The starting design is an antibody Fv, a heavy and a light variable domain, with no reliably predicted way of sitting on its target, a DUF5615 domain-containing protein from Acidobacteriota. Every structure and effect described here comes from structure prediction, and no binding has been measured.

Target: MRFLLDENFPLGLIRALQSDGLAADHIITLGWRGASDKRIRERLQDAQIVFFTQDDDFLFGETVAAVVVLSRVRQSRTLKERIEIWRKAGRDLAQTSGVERLFELTDEGVLLPWQDAPSRS

Starting design: VH: EVQLVESGGGLVQPGGSLRLSCAASGFTLSNSQMHWVRQAPGKGLEWVAYIRGLGGITSYADSVKGRFTISADTSKNTAYLQMNSLRAEDTAVYYCARESVYRKIGGGVTISLFMDYWGQGTLVTVSS VL: DIQMTQSPSSLSASVGDRVTITCRASQSIKRGRAWYQQKPGKAPKLLIYSASKLQSGVPSRFSGSRSGTDFTLTISSLQPEDFATYYCQQQGLYSATFGQGTKVEIK

Backbone model:
Amino acid sequence: MRFLLDENFPLGLIRALQSDGLAADHIITLGWRGASDKRIRERLQDAQIVFFTQDDDFLFGETVAAVVVLSRVRQSRTLKERIEIWRKAGRDLAQTSGVERLFELTDEGVLLPWQDAPSRS
Amino acid sequence: EVQLVESGGGLVQPGGSLRLSCAASGFTLSNSQMHWVRQAPGKGLEWVAYIRGLGGITSYADSVKGRFTISADTSKNTAYLQMNSLRAEDTAVYYCARESVYRKIGGGVTISLFMDYWGQGTLVTVSS
Amino acid sequence: DIQMTQSPSSLSASVGDRVTITCRASQSIKRGRAWYQQKPGKAPKLLIYSASKLQSGVPSRFSGSRSGTDFTLTISSLQPEDFATYYCQQQGLYSATFGQGTKVEIK
Repeated sequence: MRFLLDENFPLGLIRALQSDGLAADHIITLGWRGASDKRIRERLQDAQIVFFTQDDDFLFGETVAAVVVLSRVRQSRTLKERIEIWRKAGRDLAQTSGVERLFELTDEGVLLPWQDAPSRS
Repeated sequence: EVQLVESGGGLVQPGGSLRLSCAASGFTLSNSQMHWVRQAPGKGLEWVAYIRGLGGITSYADSVKGRFTISADTSKNTAYLQMNSLRAEDTAVYYCARESVYRKIGGGVTISLFMDYWGQGTLVTVSS
Repeated sequence: DIQMTQSPSSLSASVGDRVTITCRASQSIKRGRAWYQQKPGKAPKLLIYSASKLQSGVPSRFSGSRSGTDFTLTISSLQPEDFATYYCQQQGLYSATFGQGTKVEIK
């Protein structure tokens, strides 16, 4: 399991996750600042990736193999508060053995899995 | 079998209140996303409100914010729309609809947000 | 916010005609459209999801496609039961947006 942080997440979150023993990369530190969605989507075909994003556009269209965490943590919170919420979410995801591939992270720090639609045919 | 049944519509005066119900069967409301969509006589579909059963996240169209409240009672598998301060322009057939979120396709997942099951609708008439 | 324009608002057609209805977004987006059919006095019925996927039980004469910001519903050979109003709907995570509708009438 390796975390990938979208470019709008603070760089300090990398170190916070790493201090908890969690592998983490960031779009900016990979040199992908302003990279096309195509490059990011290629990385998201790795099922070992957990992608933190605030942008739901990555969820539509082409399939992804990575776990996606859609963060709803408010930007009005202090940097320290936001990092602690995301850090706790990372620890919780690392301890999860479920099969869910999409989560919403609430402003209160709760990971809410999204239920699959019923299968067709 | 998935079914949605609306009830609680009727005639009400401007400024009045009504509570609509959407009884769900064939799926668990607490694991689902639900919408209310209305249609004024001779007009098109207008989205009204959303609830995510898990976590209780809600959202409203601007035309109803502050007047309408969507809720769910998971023990009764029923969603509700509390409508207050009703206006003539709220006159419509009100539908509840279930939303599908994502589908597995081969070895991946894609998100599709569409309303696959609809109730029959319940008529609300706001008239003096 | 993404605005949608559905066109035409109405059309007259004969049985057997090819009918095309367009739903245009204000900008190019990756999100698909759902298409719904509604007959008088009935609830809407899902026809197409994710821009081009056919709902179970929908006849193959219905198809959906995308070109840039334009999403289209096509009925390849109109049947008597297809005279109805059609709506496009854009996907929203906590919301939905419907087009104005297209009434398909017998010529």

Residues are numbered sequentially along each chain, without an antibody numbering scheme.

## Round 1: heavy 52 and light 91

The mutations are R to Y at heavy position 52, in CDR-H2, and Q to K at light position 91, in CDR-L3. Without a settled pose, neither original residue has known partners. Predicted binding is weaker, and the starting sequence remains the working design. The variant is also unsettled, so contacts offer no explanation.

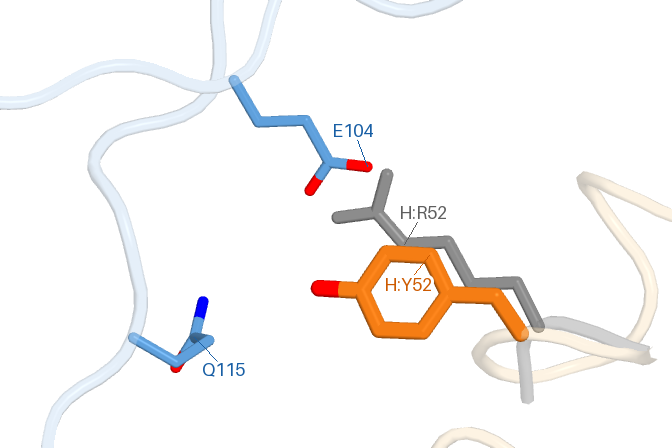
Heavy R to Y at 52, overlaid on the new pose near target E104 and Q115, with the old side chain gray, the new one orange and target residues blue. Only one of the repeated predictions is pictured each time, with dashes for its possible hydrogen bonds; some don't hold up in repeat predictions, and the text doesn't count them.

## Round 2: heavy 104

K changes to L at heavy position 104, a CDR-H3 site with no assignable contacts so far. The result is a predicted gain, and the variant becomes the working design. The Fv now has a defined pose, although L104 itself holds no steady contact. Removing a charge or altering the loop's preferred shape may help indirectly.

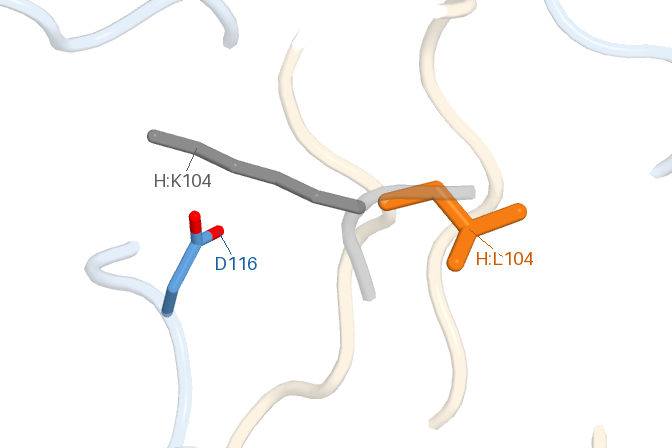
Heavy K to L at 104, with target D116.

## Round 3: heavy 103 and 107

Two leucines enter CDR-H3: R to L at heavy position 103 and G to L at 107. R103 packs against target D116 and forms a salt bridge with it, while G107 has no regular partner. The pair gives a predicted loss and is dropped. The pose becomes uncertain, perhaps through losing the arginine, the glycine's flexibility, or both.

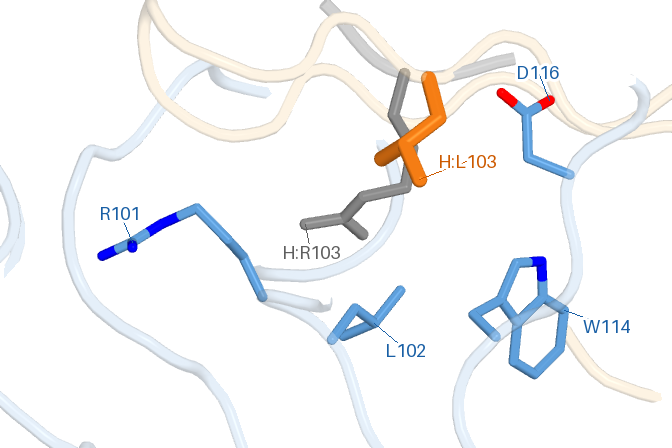
Heavy R to L at 103, with target R101, L102, W114 and D116.

## Round 4: heavy 31 and light 94

This round combines N to T at heavy position 31 with Y to F at light position 94. Heavy N31 grazes target Q115; light Y94 hydrogen-bonds to target R72 and E104 and packs on the latter. Predicted binding is much weaker, and neither mutation is kept. No dependable pose remains. Phenylalanine lacks the hydroxyl that suits those charged partners, a plausible cause, though the threonine may contribute.

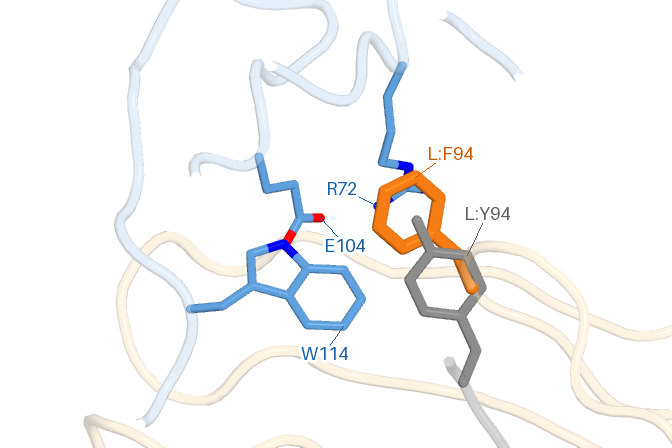
Light Y to F at 94, with target R72, E104 and W114.

## Round 5: heavy 103

R to S at heavy position 103 replaces the salt-bridge partner of target D116. A large predicted loss follows, so the arginine stays. The model can no longer place the Fv reliably. With only one mutation, this shows that R103 matters, possibly through its charge, its reach or its influence on the loop.

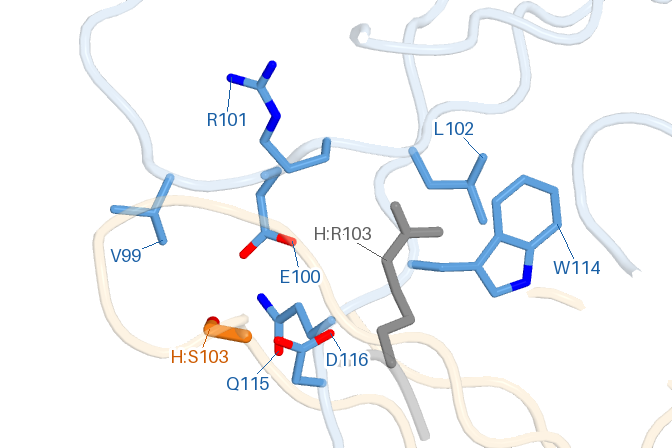
Heavy R to S at 103, overlaid on the earlier pose near target R101, W114 and D116.

## Round 6: heavy 111 and light 52

I to F at heavy position 111 comes with S to D at light position 52. Heavy I111 packs on target L59, F60, L102 and W114 and shares a backbone hydrogen bond with L59; light S52 makes no lasting contact. Predicted binding is stronger, and both mutations join the working design.

Heavy F111 keeps the four packing partners without the backbone bond, and light D52 also lacks a partner. The backbone of heavy V109 gains a hydrogen bond to target T63, while light R31 loses a salt bridge to target D56. The ring may fill the hydrophobic patch better, but its effect is not isolated.

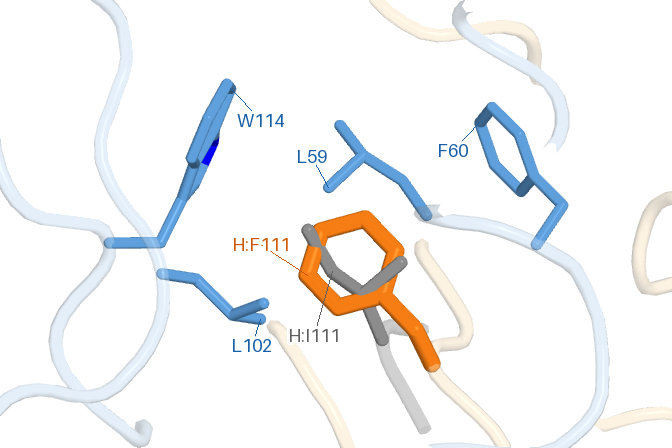
Heavy I to F at 111, with target L59, F60, L102 and W114.

## Round 7: heavy 108 and 114

The mutations are G to K at heavy position 108, which has no steady contact, and F to S at heavy 114, which packs on target R120. Together they bring a predicted gain and are carried forward.

The pose shifts. Heavy K108 hydrogen-bonds to target Q45 and packs on V64, while heavy S114 has no regular partner. Heavy Q33 picks up target W114, and heavy Y102 picks up target R101. Heavy V109 loses its bond to target T63, and heavy F111 leaves target F60 and W114. Lysine's long stem and polar tip seem to suit this mixed surface, although either mutation could drive the shift.

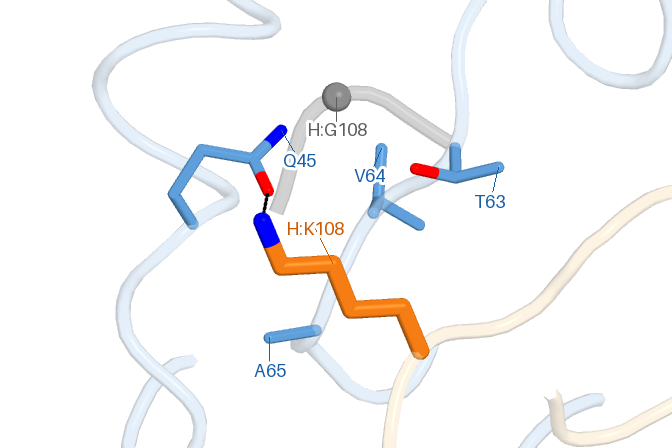
Heavy G to K at 108, overlaid on the new pose with target Q45, T63, V64 and A65.

## Round 8: heavy 111 and 113

Next come F to T at heavy position 111 and L to G at heavy 113. F111 rests on target L59 and L102, and L113 on target F60. The predicted loss is large, and the working design stands. The variant lacks a reliable pose, probably because the smaller residues leave too little nonpolar surface against this patch.

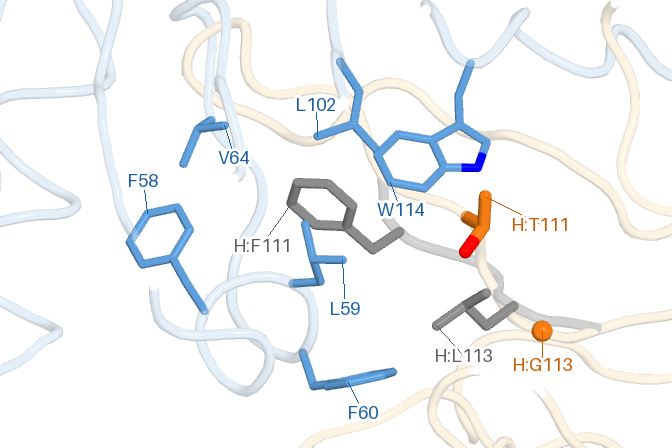
Heavy F to T at 111 and L to G at 113, overlaid on the earlier pose with target L59, F60 and L102.

## Round 9: light 31

R to M at light position 31 alters a CDR-L1 residue that only brushes target D57 and F60. Predicted binding is much weaker, so R31 is retained. The methionine packs on target F60, and new contacts form with target T63, Q115 and P118. However, light K30 leaves target D57, heavy Y102 stops packing on target Q115, and heavy G107 loses its backbone bond to target R101. Positive charge near target D56 and D57 may matter more than added packing.

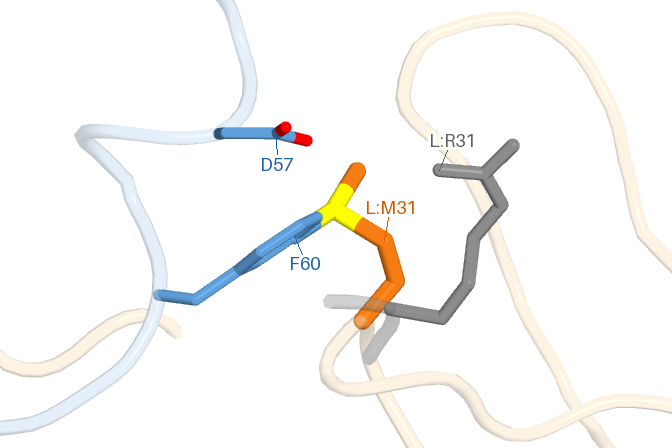
Light R to M at 31, with target D57 and F60.

## Round 10: heavy 111 and 113

Here the mutations are F to Y at heavy position 111 and L to I at heavy 113, the residues covering target L59, L102 and F60. They produce a large predicted loss and are discarded. In a different pose, heavy Y111 hydrogen-bonds to target E100 and packs on P113, D116, A117 and P118, while heavy I113 has no steady contact. The hydrophobic patch may tolerate an added hydroxyl or altered branching poorly.

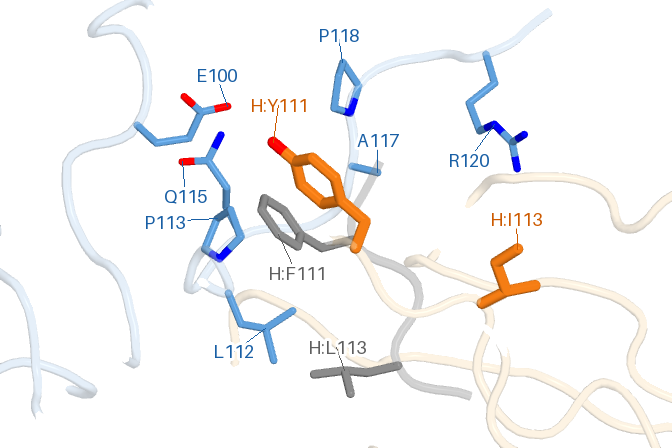
Heavy F to Y at 111 and L to I at 113, overlaid on the new pose with target E100, P113, A117 and P118.

## Round 11: heavy 31 and 102

N to G at heavy position 31 accompanies Y to F at heavy 102. N31 packs on target Q115. Y102 packs on target R101, L102, W114, Q115 and D116, and hydrogen-bonds to the backbones of R101, W114, D116 and A117. Predicted binding is essentially unchanged, and the pair is not adopted. Heavy G31 makes a backbone bond with target Q115; heavy F102 keeps all the packing but only the bond to target A117. The ring seems more important than its hydroxyl, unless the two mutations offset each other.

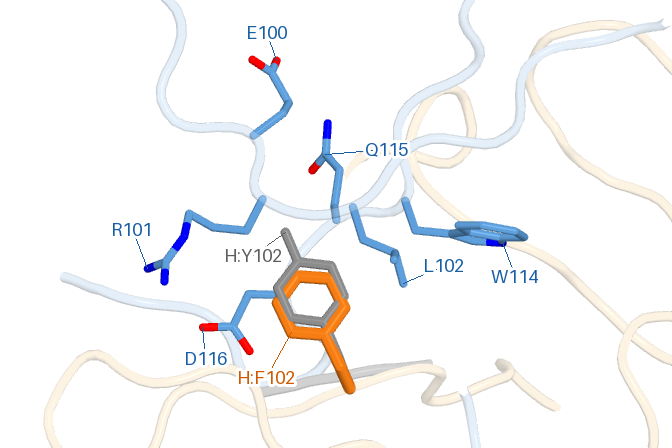
Heavy Y to F at 102, with target R101, L102, W114, Q115 and D116.

## Round 12: heavy 103 and 107

R changes to I at heavy position 103, and G to Y at heavy 107. R103 now just skims target A117 and S119, while the G107 backbone hydrogen-bonds to target R101. A large predicted loss rules out the pair. The Fv has no settled placement, perhaps because these bulky hydrophobic residues disturb the shape of CDR-H3.

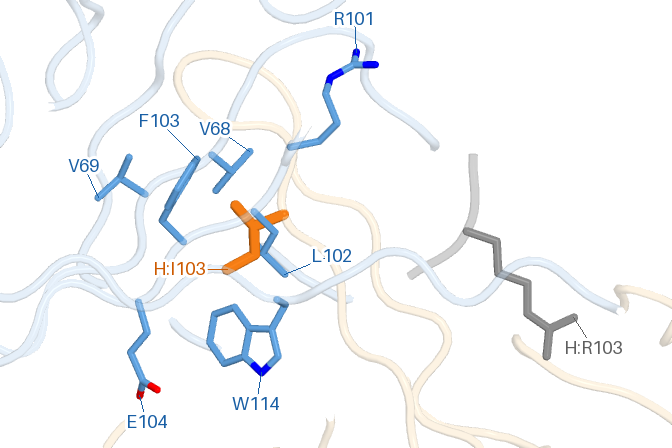
Heavy R to I at 103, overlaid on the earlier pose near target R101, L102 and W114.

## Round 13: heavy 117

Y to W at heavy position 117 enlarges a residue in marginal contact with target R120. Predicted binding stays about level, and the tyrosine remains. The tryptophan finds no steady partner, suggesting that this position lies outside the useful interface.

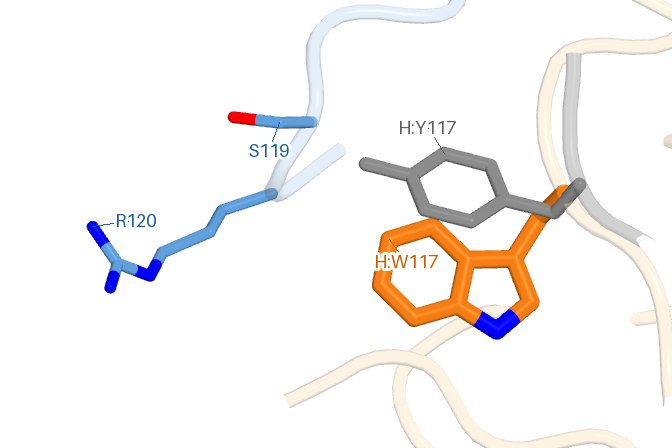
Heavy Y to W at 117, with target S119 and R120.

## Round 14: light 91

Q to W at light position 91 replaces a residue at the fringe of target F60. Predicted binding is far weaker, and the mutation is rejected. No reliable pose survives. The faint original contact explains little; like the lysine of round 1, tryptophan may fit poorly at the base of CDR-L3.

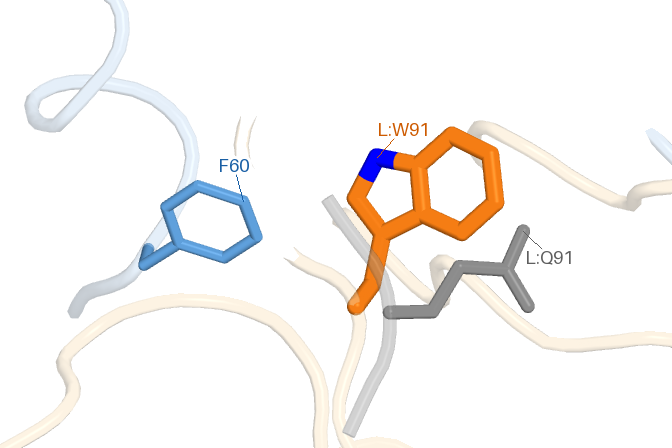
Light Q to W at 91, overlaid on the earlier pose with target F60.

## Round 15: heavy 99 and 100

E to Q at heavy position 99 is paired with S to I at heavy 100. E99 has no steady contact, and S100 grazes target A117. This is a predicted gain, and both enter the working design.

Heavy Q99 and I100 only brush target W114 and Q115, respectively. Heavy T28 gains a hydrogen bond to target D116, and heavy N31 adds packing on target P113 and a backbone bond with Q115. Heavy Y102 lets go of target W114. The benefit seems indirect, perhaps a reseating of CDR-H1.

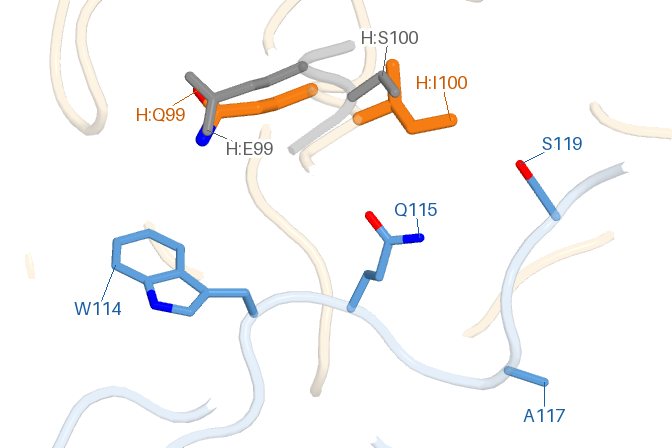
Heavy E to Q at 99 and S to I at 100, with target W114, Q115 and A117.

## Round 16: heavy 103 and 109

R to S at heavy position 103 comes with V to L at heavy 109. R103 now lacks a steady partner, while V109 shares a backbone bond with target V64 and packs on target R101. The outcome is a large predicted loss, and neither is kept. Heavy S103 has no partner either; heavy L109 keeps both contacts and adds packing on target V64, which heavy F111 loses. The leucine may crowd the phenylalanine, or R103 may support the loop without touching the target.

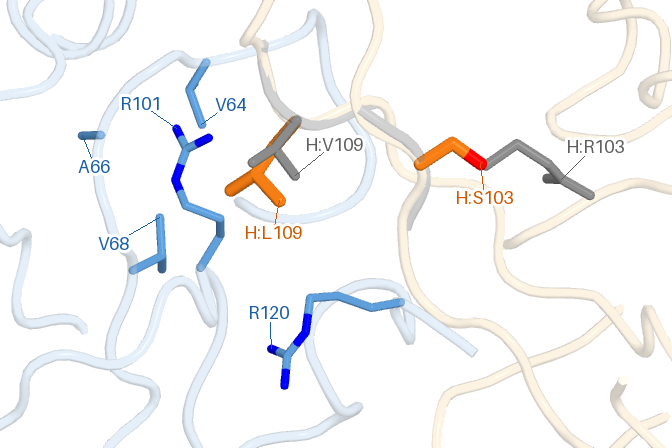
Heavy R to S at 103 and V to L at 109, with target V64, R101 and R120.

## Round 17: heavy 33 and 109

Q to G at heavy position 33 is combined with V to L at heavy 109. Q33 packs on target W114 and hydrogen-bonds to its backbone; V109 contacts target V64 and R101. Predicted binding is much weaker, leaving the working design as it is. Heavy G33 hardly reaches target W114, and heavy L109 trades the valine's contacts for a backbone bond to target T63. Two anchors appear to loosen, and their effects cannot be separated.

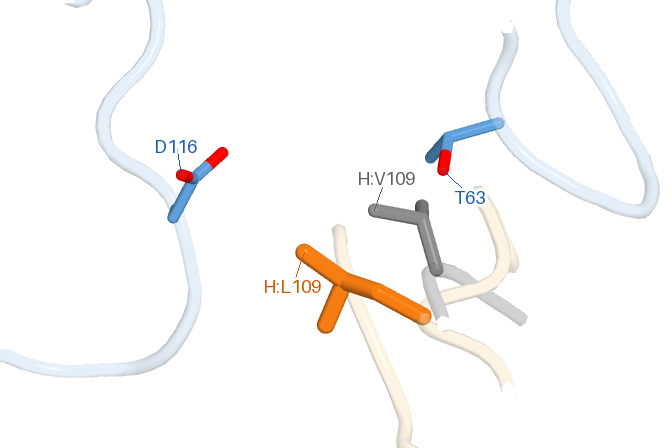
Heavy V to L at 109, overlaid on the new pose with target T63 and D116.

## What the target favors

The best design is that of round 15, with a confidently modelled interface and much stronger predicted binding than the start. It carries heavy Q99, I100, L104, K108, F111 and S114, and light D52.

Final design: VH: EVQLVESGGGLVQPGGSLRLSCAASGFTLSNSQMHWVRQAPGKGLEWVAYIRGLGGITSYADSVKGRFTISADTSKNTAYLQMNSLRAEDTAVYYCARQIVYRLIGGKVTFSLSMDYWGQGTLVTVSS VL: DIQMTQSPSSLSASVGDRVTITCRASQSIKRGRAWYQQKPGKAPKLLIYSADKLQSGVPSRFSGSRSGTDFTLTISSLQPEDFATYYCQQQGLYSATFGQGTKVEIK

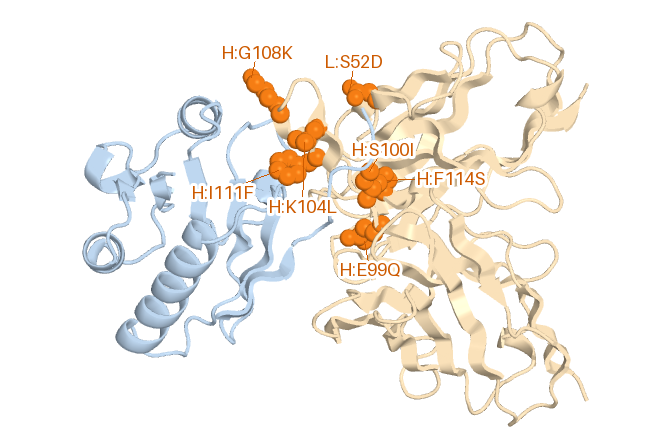
The final complex, with the target pale blue, the binder pale orange and mutated side chains as orange spheres.

The predictions favor hydrophobic side chains over target F58, L59, F60, V64 and L102, supplied by heavy F111 and L113 and light L93. They also favor an aromatic ring at heavy 102 and leucine at heavy 104, both against target R101 and P118. Heavy K108 reaches target Q45, and heavy V109 pairs with the backbone of target V64.

Polar groups complete the modelled interface. Heavy T28, N31 and Q33 hydrogen-bond along target W114 to D116, heavy R52 forms a salt bridge with target E104, and the light Y94 hydroxyl suits target R72 and E104.

The predictions disfavor replacing heavy R103 or light R31, or putting tryptophan at light 91, however slight their contacts look. On the weaker evidence of paired mutations, they also argue against bulk at heavy 107, leucine at heavy 109, and smaller or more polar residues at heavy 111 and 113.